# Designing a minibinder for a thioesterase superfamily protein

The target was a thioesterase superfamily protein from Alphaproteobacteria.

Target sequence: MTLDEANEVLRERFAPWIQDLRLAIEAIHDGRVRMRLPNSPHIARTGGMICGQALMATADTAMVFAVASRFGGFREMATVTQNTSFLRAARAGDLIAEIRILKAGRTLVFGEATMTVEGEDEPAAHATMTYAIAPAKA

Starting minibinder: SEEEEEEEIEKRVDELFESIEDTDDELEKVAIEMMKRRAKIMIRNKEYREENNMSDEDIVKFVYEELKPQFQKDIKLYKEEKKNQ

Backbone model:
Amino acid sequence: MTLDEANEVLRERFAPWIQDLRLAIEAIHDGRVRMRLPNSPHIARTGGMICGQALMATADTAMVFAVASRFGGFREMATVTQNTSFLRAARAGDLIAEIRILKAGRTLVFGEATMTVEGEDEPAAHATMTYAIAPAKA
Amino acid sequence: SEEEEEEEIEKRVDELFESIEDTDDELEKVAIEMMKRRAKIMIRNKEYREENNMSDEDIVKFVYEELKPQFQKDIKLYKEEKKNQ
């Protein structure tokens, strides 16, 4: 899957409110995704921080593409578990989510996301994720 | 140096997790890897630690107790689906 193909799907195939996040994939290969969440007023809460819902949605969306890149195409999938810790306020820049798959079985995938404001050294949030995927057709 | 500090944190996290859980199971090792990454991020965050009054040991225990039950459920699901194939 090319970067351009992935970004076209991201722009067109997700729920309208996910499209409104204006997420951009900056790198995608073999279960790893770098995704940008632009910092904009419509996702800021009081105090100018990116809201936690946008961070969680970014991680969840990016995992879809990480799975697709590992399996050579999109699969029907459902989130089983996402556990996110919010460790630092996400202000003053775009959020960069780095996703990687740690284990991919036939029907279950384990991954993580590290979410860092661009230009900062320490992550604002970390997520662990487990997704169920449809088996490949024989 | 920053690199020496990161190595010290990694060693300390490794040691603390080894004292809590030792496993040969591949999926449990993956879960521990994710827990270690979470713990390292929290340990490096001095503000978070001071605001919550947490030692390195407190952080490791907190991460383990928070995440281990979730991983146990997901690992069981994985093994049951593999068994049914």

The structures and outcomes described here are a model's predictions, plausible but untested by experiment.

## Trial 1: R38H and D74V

R38H in helix 2 and D74V in helix 4 left predicted binding essentially unchanged, and neither was kept. The binder's Arg38 had hydrogen-bonded to the target's Asn83, Ser85 and His126. Histidine retained bonds to the latter two, which may explain its tolerance. The binder's Val74 gave up aspartate's hydrogen bonds to the target's Thr81 and Thr130, but packed against Leu108 and Thr130.

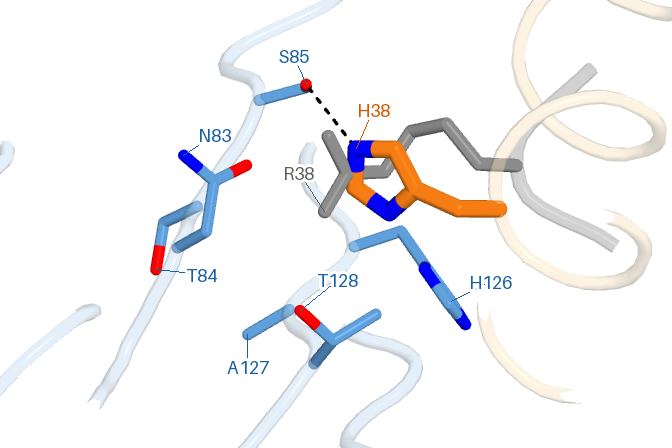
R38H near the target's Asn83, Ser85 and His126, with the old side chain gray, the new one orange and target residues blue. Dashes in these pictures mark polar contacts in a single prediction; the description keeps to bonds found in a majority of the models.

## Trial 2: L67F and Q70T

With L67F and Q70T, both in helix 4, the modelled interaction got weaker. The binder's Phe67 touched the target's Asn83, as leucine had, and reached Thr128, which the binder's Phe71 no longer contacted. Threonine at position 70 lost glutamine's hydrogen bond to the target's Asn83. Either crowding by the ring or the shorter polar side chain could have been responsible.

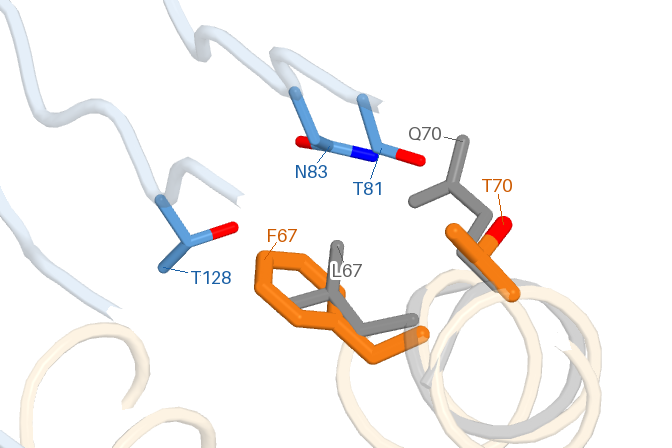
L67F and Q70T beside the target's Thr81, Asn83 and Thr128.

## Trial 3: E10D and R38E

E10D in helix 1 and R38E in helix 2 were predicted to diminish binding sharply, and no reliable bound structure emerged. The binder's Glu10 had made no lasting target contact, so suspicion fell on position 38. Glutamate reverses the charge and cannot donate hydrogen bonds as arginine did around the target's Asn83 and His126.

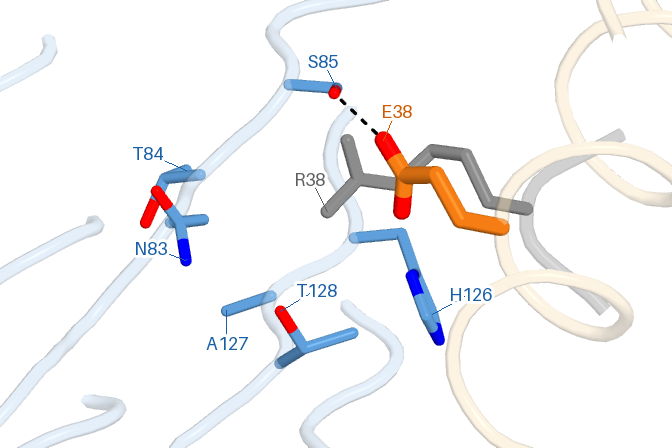
R38E near the target's Asn83, Ser85 and His126.

## Trial 4: R37F and R38Y

The neighboring helix 2 substitutions R37F and R38Y ranked far lower, leaving the binder's placement uncertain. Phenylalanine could not replace the salt bridge from the binder's Arg37 to the target's Glu112. Tyrosine, though able to hydrogen-bond, may have been too bulky and rigid to reach Arg38's partners.

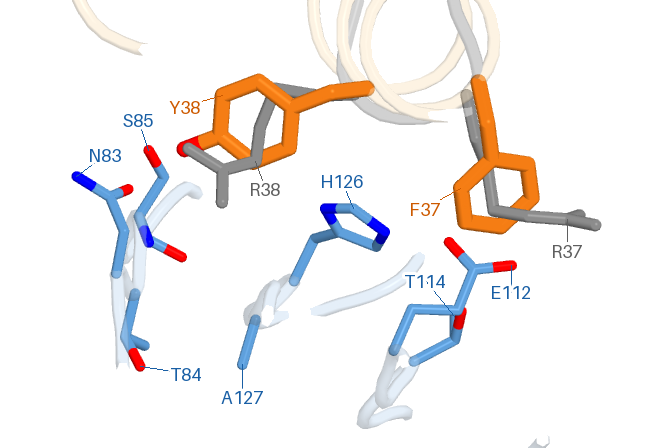
R37F and R38Y, laid onto the earlier design's pose, near the target's Asn83, Ser85, Glu112 and His126.

## Trial 5: E2K, Y48F and E51R

E2K in helix 1, with Y48F and E51R in helix 3, was predicted to boost binding, and the variant became the current lead. The binder's Lys2 formed a salt bridge with the target's Asp121, where glutamate had made no steady contact. Its Phe48 lost tyrosine's packing against the target's Leu87, and position 51 stayed out of contact. Better charge complementarity was a plausible cause, though no substitution was tested alone.

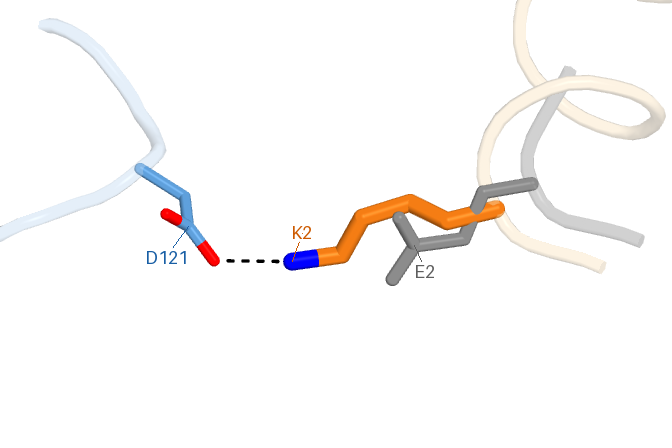
E2K beside the target's Asp121.

## Trial 6: L27A and F71E

L27A in helix 2 and F71E in helix 4 were expected to hurt badly, and the model could not place the binder with confidence. In the current lead, Leu27 lay against the target's Lys103 and Phe71 against its Thr128. Alanine removed much of a nonpolar side chain, while glutamate put a charge where a ring had packed. Both probably undermined hydrophobic packing.

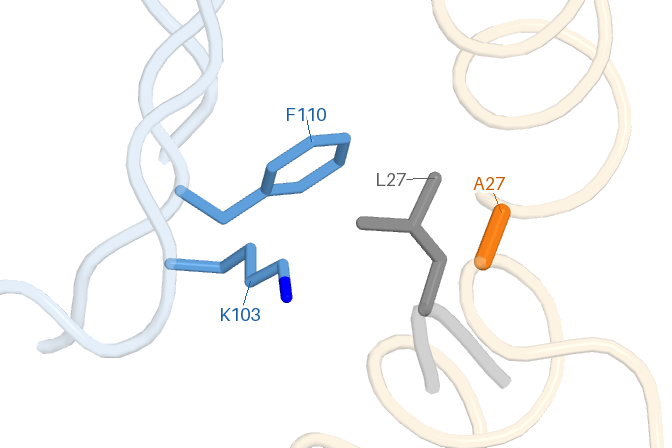
L27A near the target's Lys103 and Phe110.

## Trial 7: R38T and I41H

The modelled interaction got much weaker with R38T and I41H in helix 2, and no dependable complex was obtained. Threonine was probably too short to reproduce the hydrogen bonds of the binder's Arg38. Histidine placed a polar ring where the binder's Ile41 had fitted against the target's Leu87, Pro123 and His126, a patch apparently better suited to an aliphatic group.

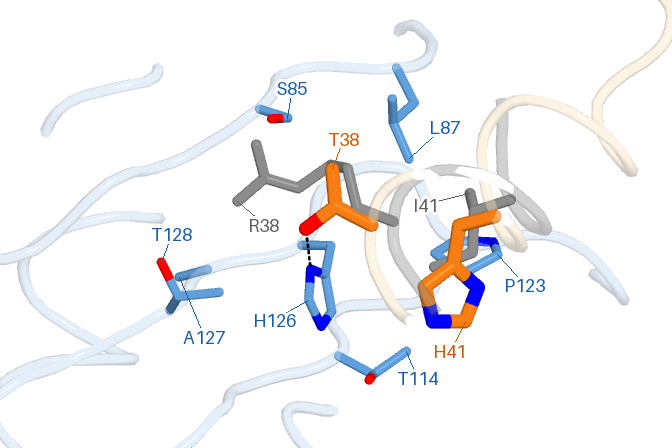
R38T and I41H near the target's Ser85, Leu87, Pro123 and His126.

## Trial 8: R38L and Q70E

Combining R38L in helix 2 with Q70E in helix 4 ranked far lower and gave no trustworthy binding geometry. The binder's Arg38 and Gln70 had both hydrogen-bonded to the target's Asn83. Leucine's side chain cannot form such bonds, and glutamate's can only accept them, so the pair may have left this polar region unsatisfied.

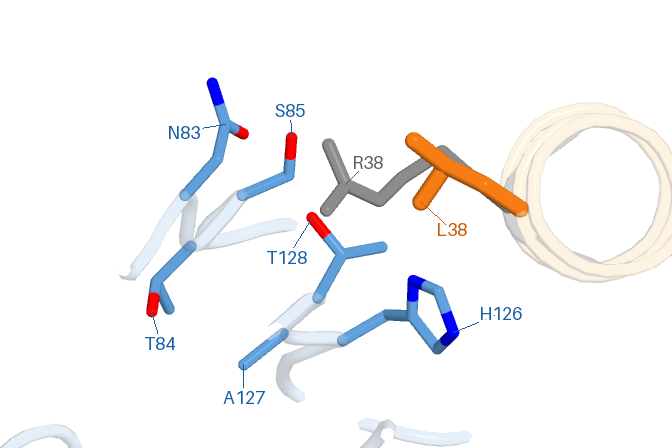
R38L, laid onto the earlier design's pose, near the target's Asn83, Ser85 and His126.

## Trial 9: L67Y and Q85R

A steep fall in predicted binding followed L67Y in helix 4 and Q85R at the binder's C-terminus. The binder's Tyr67 kept leucine's contact with the target's Asn83 and added a hydrogen bond to Thr128, but its Phe71 again lost contact with that threonine. Arginine at position 85 touched the target's Arg106, as glutamine had, now bringing like charges together. Crowding and repulsion may have outweighed the new bond.

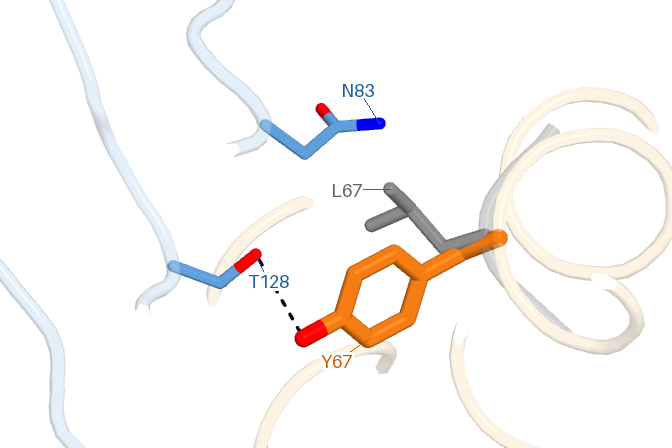
L67Y beside the target's Asn83 and Thr128.

## Trial 10: E5R and K82E

E5R in helix 1 and K82E in helix 4 were expected to help, and both entered the current lead. Neither original residue had touched the target consistently, nor did the binder's new Arg5. Its Glu82, however, hydrogen-bonded to the backbone of the target's Arg106. An acidic side chain plausibly suited this basic loop better than lysine, although an indirect contribution from E5R remained possible.

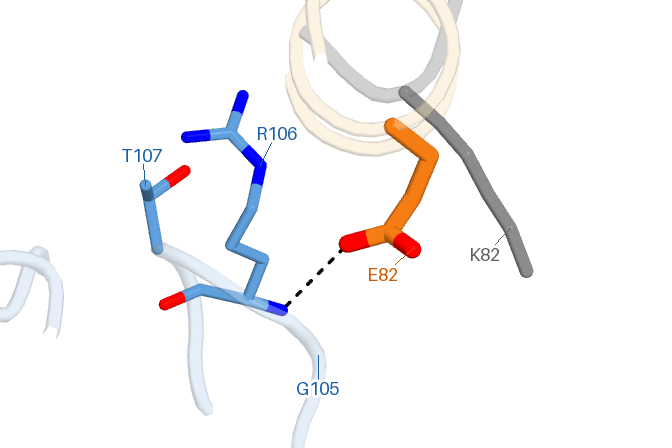
K82E beside the target's Gly105, Arg106 and Thr107.

## Trial 11: M34L, I41H and L67H

The variant carrying M34L and I41H in helix 2 and L67H in helix 4 ranked much lower. The binder's Leu34 kept methionine's contacts with the target's Leu102, Glu112 and Thr128, but lost Phe110. Its His41 retained isoleucine's partners, and its His67 added a hydrogen bond to the target's Asn83. These contacts did little to explain the drop. One possibility was the cost of burying polar rings where aliphatic side chains had been.

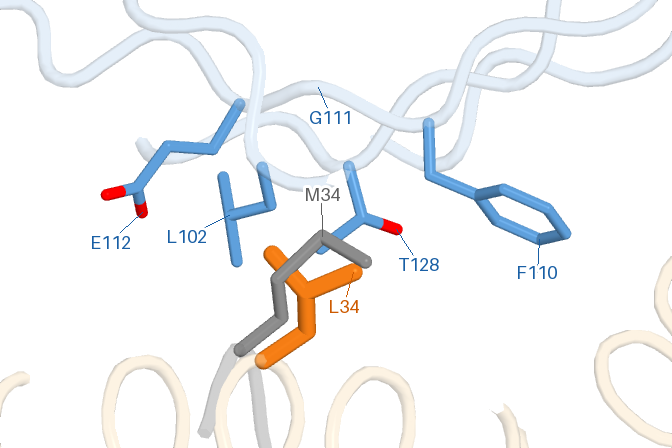
M34L among the target's Leu102, Phe110, Glu112 and Thr128.

## Trial 12: L27H and Y78F

L27H in helix 2 and Y78F in helix 4 made the modelled interaction far weaker. The binder's His27 still touched the target's Lys103, though with a more polar surface than leucine. Its Phe78 stayed against the target's Leu108 and Phe110 and gained Val109, but lost tyrosine's contacts with Lys103 and Gly105. The binder's Glu82 also lost its bond to the target's Arg106 backbone, suggesting a poorer fit along this loop.

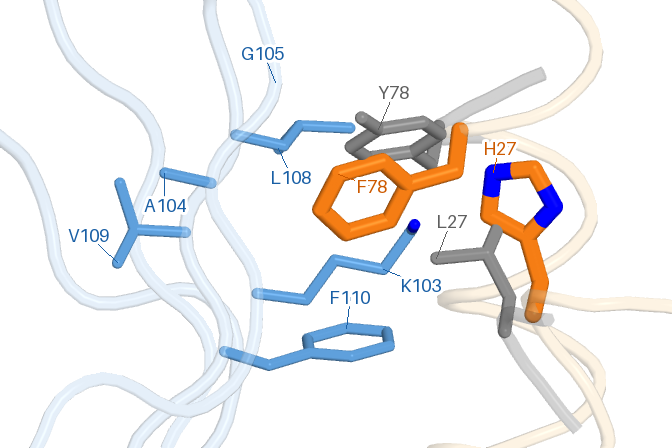
L27H and Y78F near the target's Lys103, Gly105, Leu108 and Phe110.

## Trial 13: E26I and L67W

E26I in helix 2 and L67W in helix 4 were predicted to diminish binding severely, with no convincing docked arrangement. Isoleucine could not form the salt bridge that joined the binder's Glu26 to the target's Lys103. Tryptophan probably needed more room than leucine had occupied beside the target's Asn83, consistent with the other rings tried there.

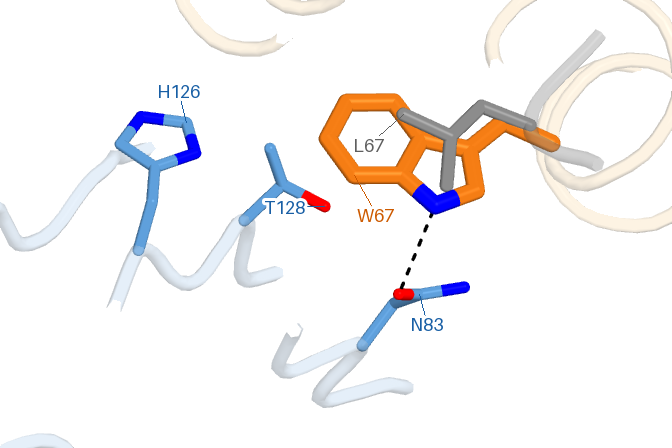
L67W near the target's Asn83, His126 and Thr128.

## Trial 14: M42L and R44H

The helix 2 pair M42L and R44H ranked lower. The binder's Leu42 packed against the target's Leu87 just as methionine had. Its His44 still touched the target's Glu122 but lost arginine's salt bridge. That loss was the likelier cause, since histidine is shorter and mostly uncharged at neutral pH.

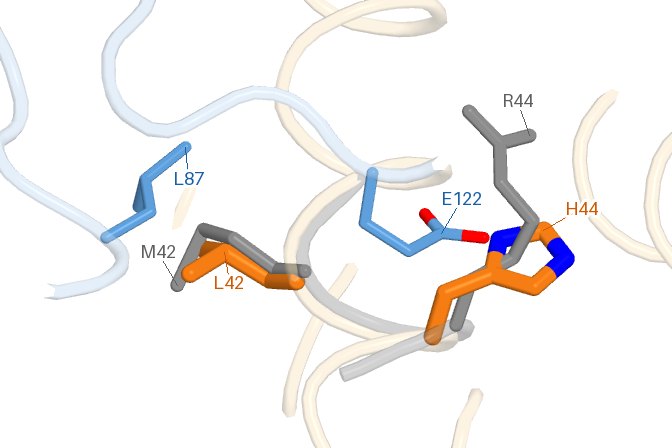
M42L and R44H beside the target's Leu87 and Glu122.

## Trial 15: R37S, I41V and E81M

R37S and I41V in helix 2, with E81M in helix 4, made no clear difference to predicted binding, so the current lead stood. The binder's Ser37 replaced arginine's salt bridge to the target's Glu112 with a hydrogen bond, and ended a like-charge approach to Arg100. Its Val41 preserved isoleucine's contacts. Its Met81 traded glutamate's polar bonds to the target's Arg106 and Thr107 for packing against Thr107 and Leu108. Gains and losses may have cancelled.

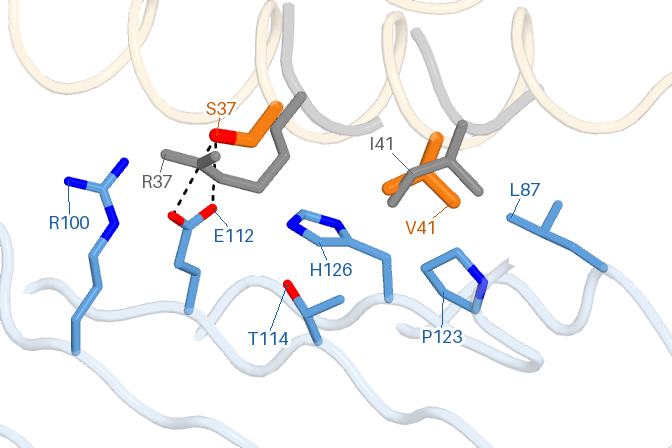
R37S and I41V near the target's Leu87, Arg100, Glu112, Pro123 and His126.

## Trial 16: M34L and E81L

With M34L in helix 2 and E81L in helix 4, the modelled interaction got stronger, and both were carried forward. The binder's Leu34 again lacked methionine's contact with the target's Phe110, but the binder's Val30 now reached that ring. Its Leu81 gave up glutamate's salt bridge to the target's Arg106 and packed against Thr107 and Leu108, perhaps a better use of that partly nonpolar surface. Neither substitution could be credited alone, but the result suggested that the histidines, rather than M34L, had hurt in trial 11.

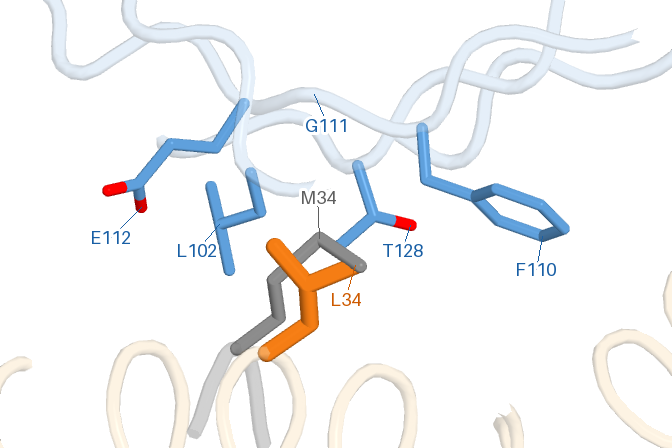
M34L against the target's Leu102, Phe110, Glu112 and Thr128.

## The final design

The design from trial 16 was the best overall, ranking far higher than the start with a confidently predicted interface. It carried E2K, E5R, M34L, Y48F, E51R, E81L and K82E. The salt bridge from its Lys2 did not persist in the final model, and its Glu82 now hydrogen-bonded to the target's Thr107.

Final sequence: SKEEREEEIEKRVDELFESIEDTDDELEKVAIELMKRRAKIMIRNKEFRERNNMSDEDIVKFVYEELKPQFQKDIKLYKELEKNQ

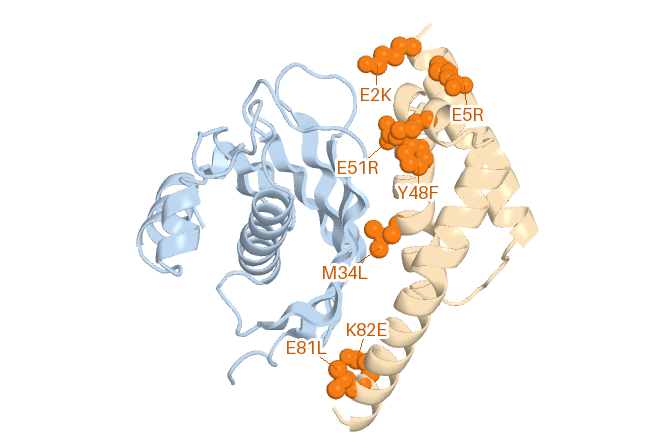
The final complex, with the target pale blue, the binder pale orange and side chains that differ from the start as orange spheres.

## What this target wants from a binder

The predictions favored helices 2 and 4 lying across the target's strands, with a hydrogen-bonding residue at binder position 38. Arginine there engaged the target's Asn83, Ser85 and His126, and histidine was the only replacement tolerated. Nearby, the binder's Gln70 also bonded to the target's Asn83. At the edges, the models favored complementary charge: binder Glu26 by target Lys103, binder Arg44 by target Glu122, and binder Glu82 by the target's Arg106 loop.

Elsewhere they favored aliphatic packing, with leucine at binder positions 27, 34, 67 and 81 and isoleucine or valine at 41. The binder's Phe71 and Tyr78 supplied aromatic contacts with the target's Thr128 and Leu108, respectively. Binder positions 37 and 74 appeared more forgiving.

The predictions argued against rings at binder position 67, histidine at 27 or 41, an acid at 38 or 71, and positive charge beside the target's Arg106. Because substitutions were always tried in combination, these preferences remain inferences.